# Substitutions in a minibinder for an FeS cluster biogenesis protein

The target is an FeS cluster biogenesis domain-containing protein from Paenibacillaceae.

Target sequence: MKITLDATAKKLIDHKLASQAGLLRLVYDTENCGCGMSGVPVLNIVSEPGPYDIPMDNEAYPFWIDKMQAVFFEEELSLKGEEPTGTFRLDGLSQFYKSNIPLVDRR

Starting binder: MTVEEFLEKVYKKANRNLRKRIERLYEIGGEYIEELKELSDEELEVYRRFERGELTPLQAFENFLIIFQRRVAELRQ

Predicted starting complex, target first:
Amino acid sequence: MKITLDATAKKLIDHKLASQAGLLRLVYDTENCGCGMSGVPVLNIVSEPGPYDIPMDNEAYPFWIDKMQAVFFEEELSLKGEEPTGTFRLDGLSQFYKSNIPLVDRR
Amino acid sequence: MTVEEFLEKVYKKANRNLRKRIERLYEIGGEYIEELKELSDEELEVYRRFERGELTPLQAFENFLIIFQRRVAELRQ
């Protein structure tokens, strides 16, 4: 499973890490959907991977996802920074997933 | 009805992209398919809606997967 980051995304992530140790984690949050039909992608900074996480291949950061949540996504993803808002856009090869994704520090 | 029987019915009507996602579920979640072999009541209702033509193959799979992931989370506890 692979995630590609643009220059803006790397800039925003570096700013949020603030030169401190941290891992990136992609989460598919199903807890806030009352209908049970969809979830919301969320980005976290964490101190360690979850017990069932698998790595996401990329050139810049330690990036993780729960292996069962990975099934909700395509195998190749693109993460782009949205600089005015400090948020992110997530796409796959054939699908748009979400914009205005926050990066939340959970260290 | 089993999870595999449900997935086979969806697979037969799925496009190539959805078939790849179903195959990936077997690859990385096959242990859970074997352990949680029978559809829950909620998943069985997804199947009934799919058979009635109320859900597309993609909708059926995604609705099932949300429920199934919750069952996996309970098993991990």

Every structure and binding outcome here comes from a computed prediction, not a measurement.

## Arg76 to Lys

Does changing arginine 76 to lysine, in binder helix 4, weaken binding?

Yes, predicted binding is weaker, so the starting design remains the parent sequence. Lysine still touches target Tyr52 but loses the salt bridge to target Asp66, and binder Glu31 loses its bridge to target Lys67. Arginine's longer reach may matter beyond its charge.

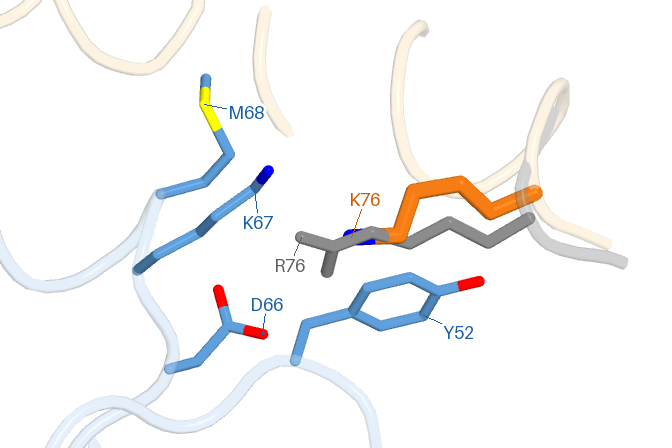
Arginine 76 (gray) to lysine (orange), with target Tyr52, Asp66, Lys67 and Met68 (blue). These views use one predicted model apiece and draw its polar contacts as dashes; only those that persist from model to model count as bonds in the text.

## Arg21 to Ile, Ile28 to Leu

Should arginine 21 to isoleucine with isoleucine 28 to leucine, both in helix 2, bind worse than the parent sequence?

Yes, it is predicted to. Ile21 trades a hydrogen bond to the target's Val71 backbone for nonpolar contacts, while Leu28 adds target Lys67 and Ala70. The binder shifts and loses its Glu31 salt bridge, which may outweigh those additions.

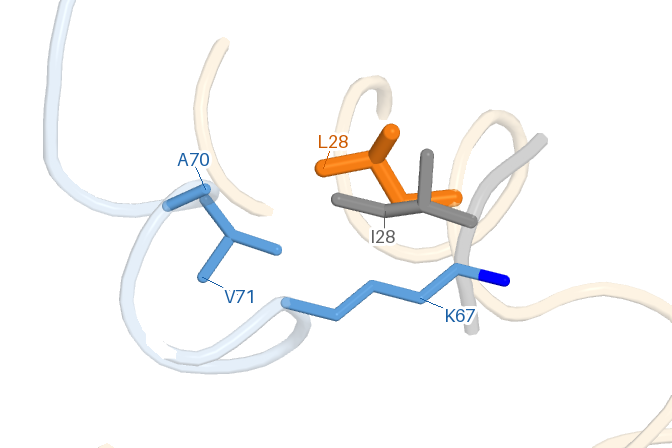
Isoleucine 28 to leucine, with target Lys67, Ala70 and Val71.

## Tyr32 to Val, Arg76 to Met

Would tyrosine 32 to valine, in helix 2, plus arginine 76 to methionine be a gain or a loss?

A large predicted loss. The mutant cannot be placed reliably on the target. Valine may fall short of target Lys67 and Met68, which tyrosine touches, and methionine cannot form arginine's salt bridge.

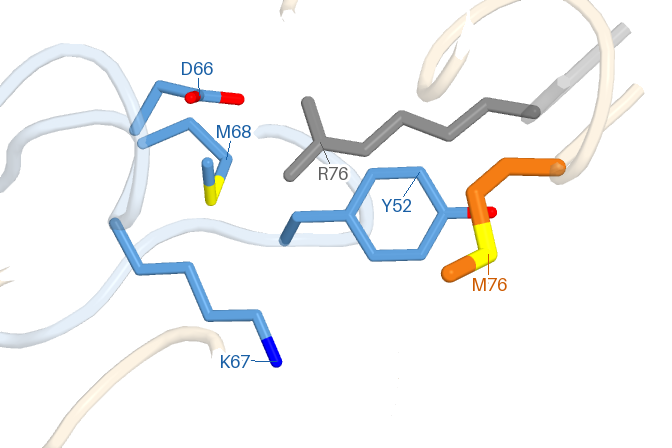
Arginine 76 to methionine, with target Tyr52 and Asp66.

## Asn17 to Tyr, Arg21 to Tyr

Do asparagine 17 to tyrosine and arginine 21 to tyrosine, in helix 2, make a weaker binder?

Yes, weaker as modelled. Position 17 has no stable partner either way. Tyr21 reaches target Phe73 and Gln95, but these contacts may not make up for arginine's hydrogen bond to the target backbone.

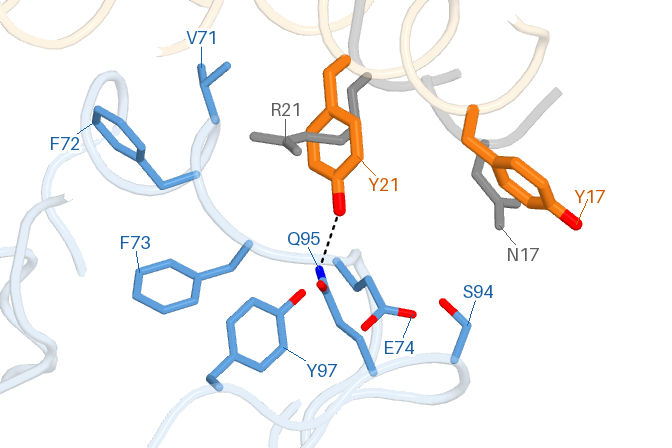
Asparagine 17 and arginine 21 to tyrosine, with target Val71, Phe73 and Gln95.

## Tyr32 to Phe, Leu65 to Ala

Should tyrosine 32 to phenylalanine with leucine 65 to alanine fare worse than the parent sequence?

Yes, its computed binding is worse. Phe32 keeps target Met68 but loses Lys67, and Ala65 in helix 4 keeps target Phe72 but loses Val71. Either reduction in packing could be responsible.

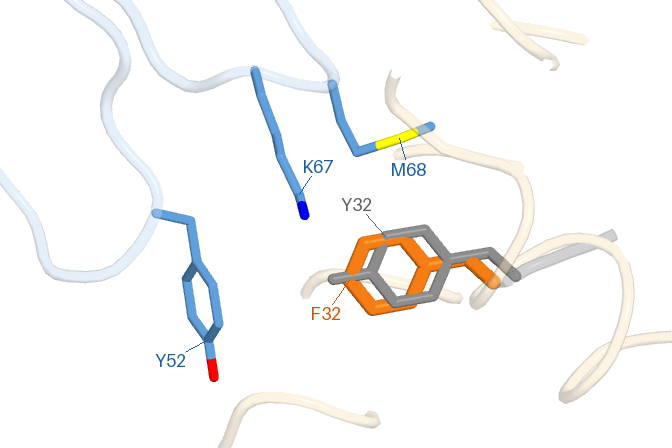
Tyrosine 32 to phenylalanine, with target Tyr52, Lys67 and Met68.

## Ile66 to Leu, Arg76 to Met

Is isoleucine 66 to leucine with arginine 76 to methionine, both in helix 4, a gain or a loss?

A large predicted loss, leaving no dependable bound structure. Leucine's different branching may disturb the fit against target Met37, Ser38 and Phe72, but the mutant also lacks the charge that pairs with target Asp66.

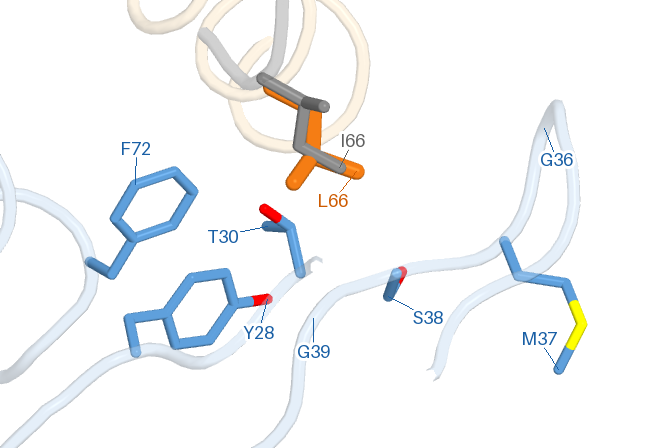
Isoleucine 66 to leucine, with target Met37, Ser38 and Phe72.

## Asn63 to Glu, Phe68 to His

Do asparagine 63 to glutamate and phenylalanine 68 to histidine, in helix 4, weaken binding?

Yes, greatly in the prediction, and the binder's placement becomes uncertain. The original residues touch target Met37 and Met68, respectively. Added charge or polarity plausibly suits these greasy neighbours poorly.

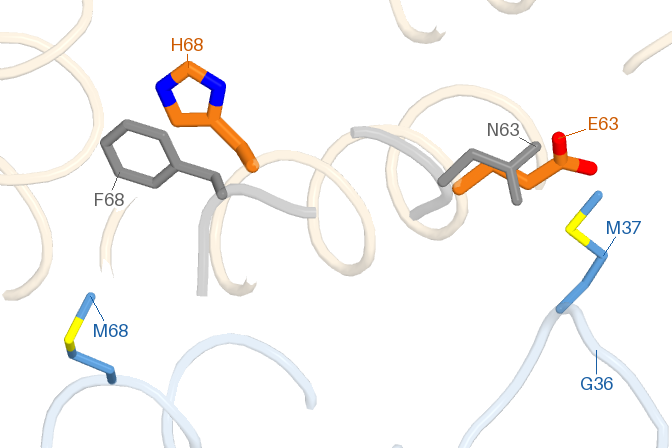
Asparagine 63 to glutamate and phenylalanine 68 to histidine, with target Met37 and Met68.

## Asn17 to Ser, Tyr32 to Ile

Should asparagine 17 to serine with tyrosine 32 to isoleucine bind worse than the parent sequence?

Yes, worse binding is expected. Position 17 still lacks a regular partner, while Ile32 only grazes target Met68. Binder Ile28, Glu31 and Asn63 also lose contacts, suggesting that tyrosine helps seat the wider interface.

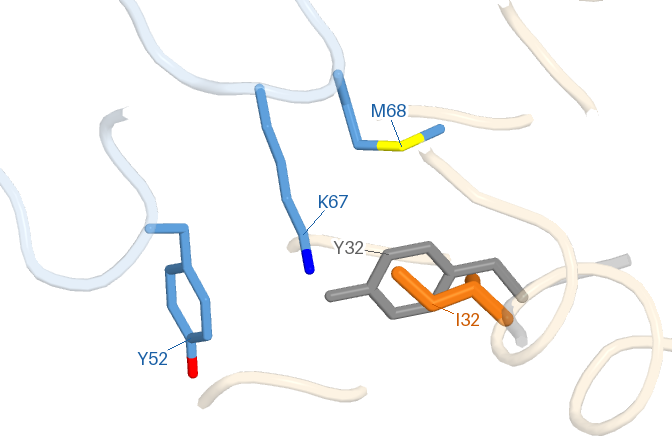
Tyrosine 32 to isoleucine, with target Lys67 and Met68.

## Tyr32 to Leu

Would tyrosine 32 to leucine alone be a gain or a loss?

A predicted loss. Leucine retains target Met68 but not Lys67, and binder Glu31 and Val72 lose their contacts. A nonpolar side chain apparently cannot replace tyrosine's long, hydroxyl-tipped ring.

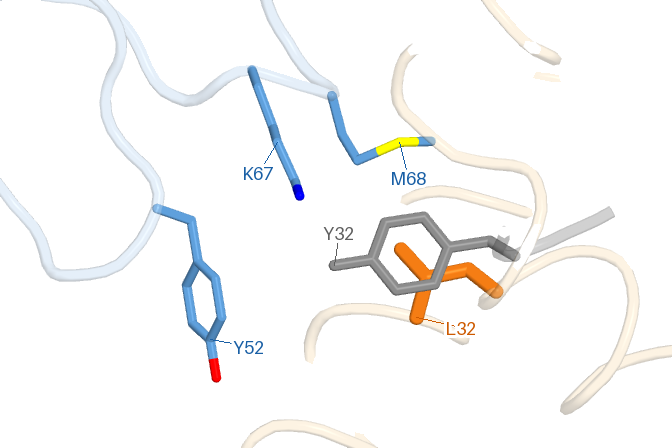
Tyrosine 32 to leucine, with target Lys67 and Met68.

## Val72 to Lys

Does valine 72 to lysine, in helix 4, make a weaker binder?

Yes, far weaker by prediction, with no trustworthy docked arrangement. Valine rests against target Met68, so lysine probably forces a long, charged side chain into a snug nonpolar site.

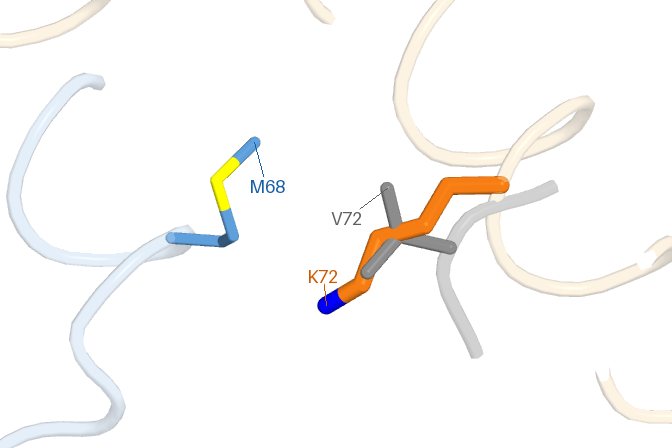
Valine 72 to lysine, with target Met68.

## Leu25 to Glu, Arg70 to Thr

Should leucine 25 to glutamate, in helix 2, with arginine 70 to threonine, in helix 4, bind worse?

Yes, far worse as computed, and no reliable complex emerges. Leu25 lies against target Met68 and Val71, whereas Arg70 only skims the target. Burying glutamate's charge is a plausible cause, though neither substitution is tested alone.

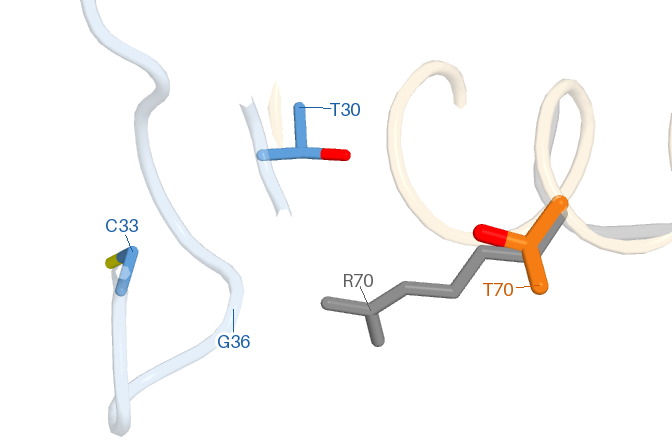
Arginine 70 to threonine, overlaid on the parent's pose, with target Thr30, Cys33 and Gly36.

## Ile66 to Val

Is isoleucine 66 to valine a gain or a loss?

Neither, in the prediction, so the parent sequence stays. Valine keeps target Phe72 and exchanges target Met37 and Ser38 for Thr30, apparently an even trade.

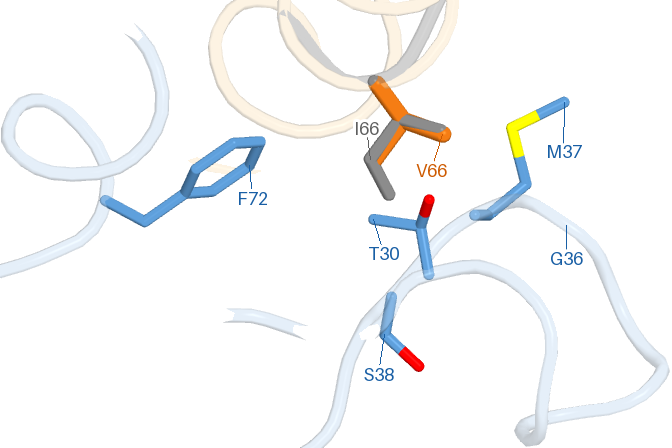
Isoleucine 66 to valine, with target Thr30, Met37, Ser38 and Phe72.

## Asn63 to Val, Arg76 to Ser

Do asparagine 63 to valine and arginine 76 to serine weaken binding?

Yes, predicted binding falls sharply, and the binder has no clear placement. Asn63 touches target Met37, and serine is probably too short to reach Arg76's partners. Every mutant lacking Arg76 fares worse, though valine may contribute here.

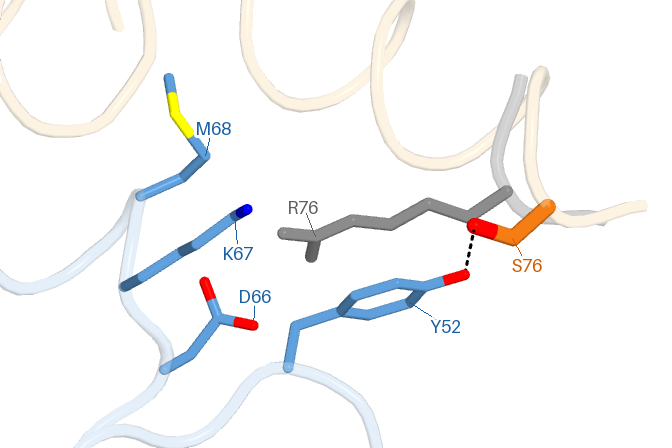
Arginine 76 to serine, with target Tyr52 and Asp66.

## Leu25 to Arg

Should leucine 25 to arginine bind worse than the parent sequence?

Yes, it is modelled as worse. Arginine still touches target Met68 and Val71, and binder Arg21 gains hydrogen bonds, so the contacts do not explain the result. A charge may be costly beside this nonpolar patch.

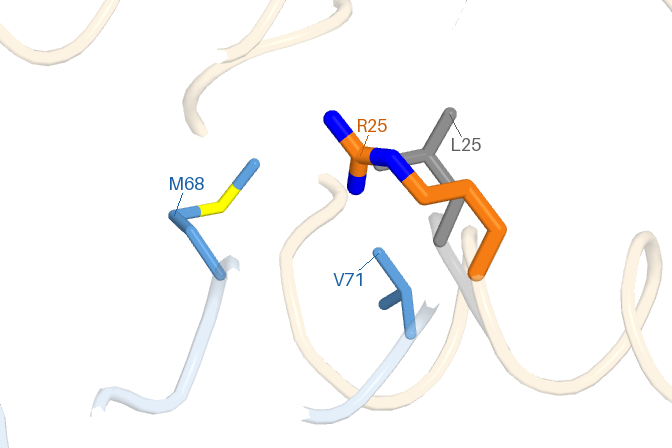
Leucine 25 to arginine, with target Met68 and Val71.

## Arg70 to Met

Would arginine 70 to methionine be a gain or a loss?

Neither is predicted, and it is not kept. Faint contacts with target Thr30, Cys33 and Gly36 disappear, as does binder Asn63's contact with target Met37, suggesting that these contribute little.

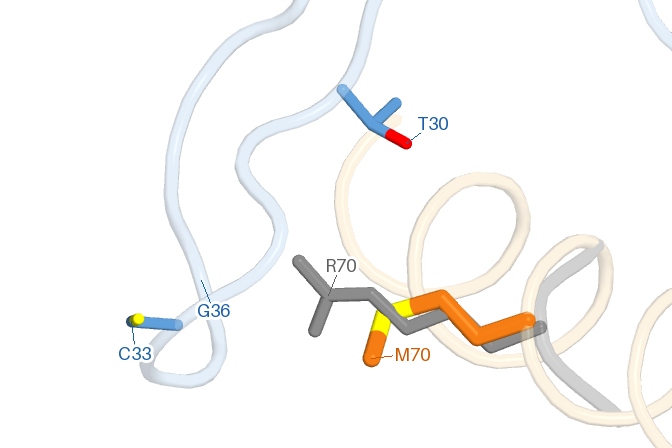
Arginine 70 to methionine, with target Thr30, Cys33 and Gly36.

## Glu62 to Asn, Gln69 to Asn

Do glutamate 62 to asparagine and glutamine 69 to asparagine, in helix 4, make a weaker binder?

No, a far stronger one by prediction, and both enter the parent sequence. Asn69 keeps target Phe72 and adds Met68, while position 62, previously without a steady partner, brushes target Phe72. Binder Arg21, Ile28 and Ile66 gain contacts too. Shorter side chains may let the helices settle closer, but neither substitution can be credited alone.

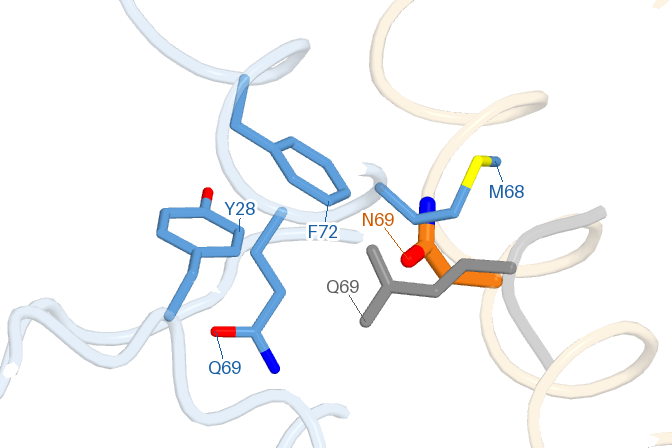
Glutamine 69 to asparagine, with target Met68 and Phe72.

## Ile28 to Phe

Should isoleucine 28 to phenylalanine bind worse than this new parent sequence?

No, it is predicted to bind better and is carried forward. Isoleucine touches target Lys67 and Val71, whereas phenylalanine spans target Ile54, Lys67 and Ala70. Its broad ring probably covers this surface better. Binder Arg24 also regains a hydrogen bond to the target's Phe73 backbone.

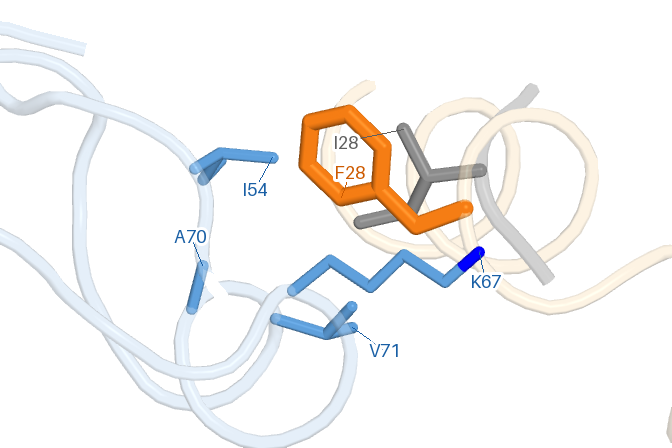
Isoleucine 28 to phenylalanine, with target Ile54, Lys67, Ala70 and Val71.

## Asn63 to Gln

Is asparagine 63 to glutamine a gain or a loss?

Neither, as computed, so it is not kept. The longer glutamine rests against target Met37, which asparagine only brushes, but this contact seems to add little.

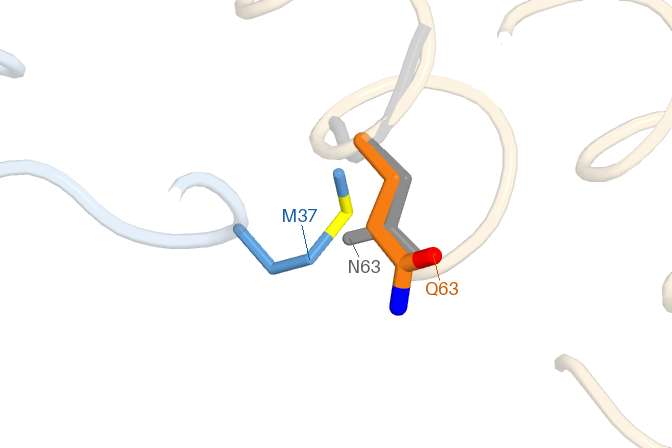
Asparagine 63 to glutamine, with target Met37.

## What the predictions favor

The best design carries Phe28, Asn62 and Asn69, and its predicted binding is far better than the starting binder's.

Final sequence: MTVEEFLEKVYKKANRNLRKRIERLYEFGGEYIEELKELSDEELEVYRRFERGELTPLQAFNNFLIIFNRRVAELRQ

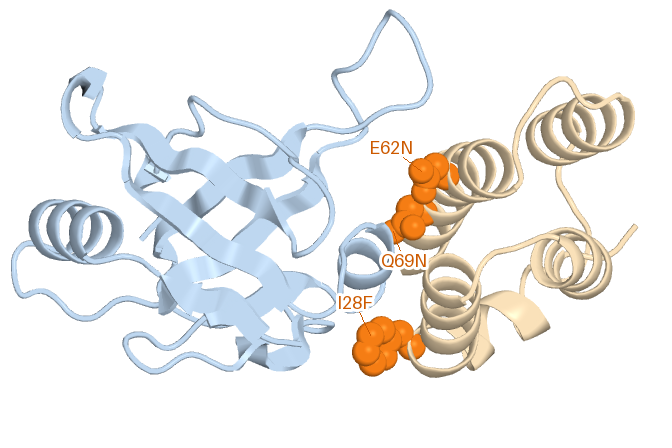
The final complex, with the target pale blue, the binder pale orange and the substituted side chains as orange spheres.

The predictions favor a nonpolar core around target Met68, Val71 and Phe72, supplied by binder Leu25, Phe61, Leu65, Ile66, Phe68 and Val72. They also prefer phenylalanine at binder position 28, tyrosine at 32, and short, neutral asparagines at 62 and 69 together.

Around that core, binder Arg76, Glu31 and Arg24 form salt bridges with target Asp66, Lys67 and Glu75, respectively, while binder Arg21 hydrogen-bonds to the target backbone.

Binder Val66, Met70 and Gln63 are tolerated without predicted benefit. The predictions argue against placing charge at binder positions 25 or 72, shrinking Tyr32, or replacing Arg76, even with lysine.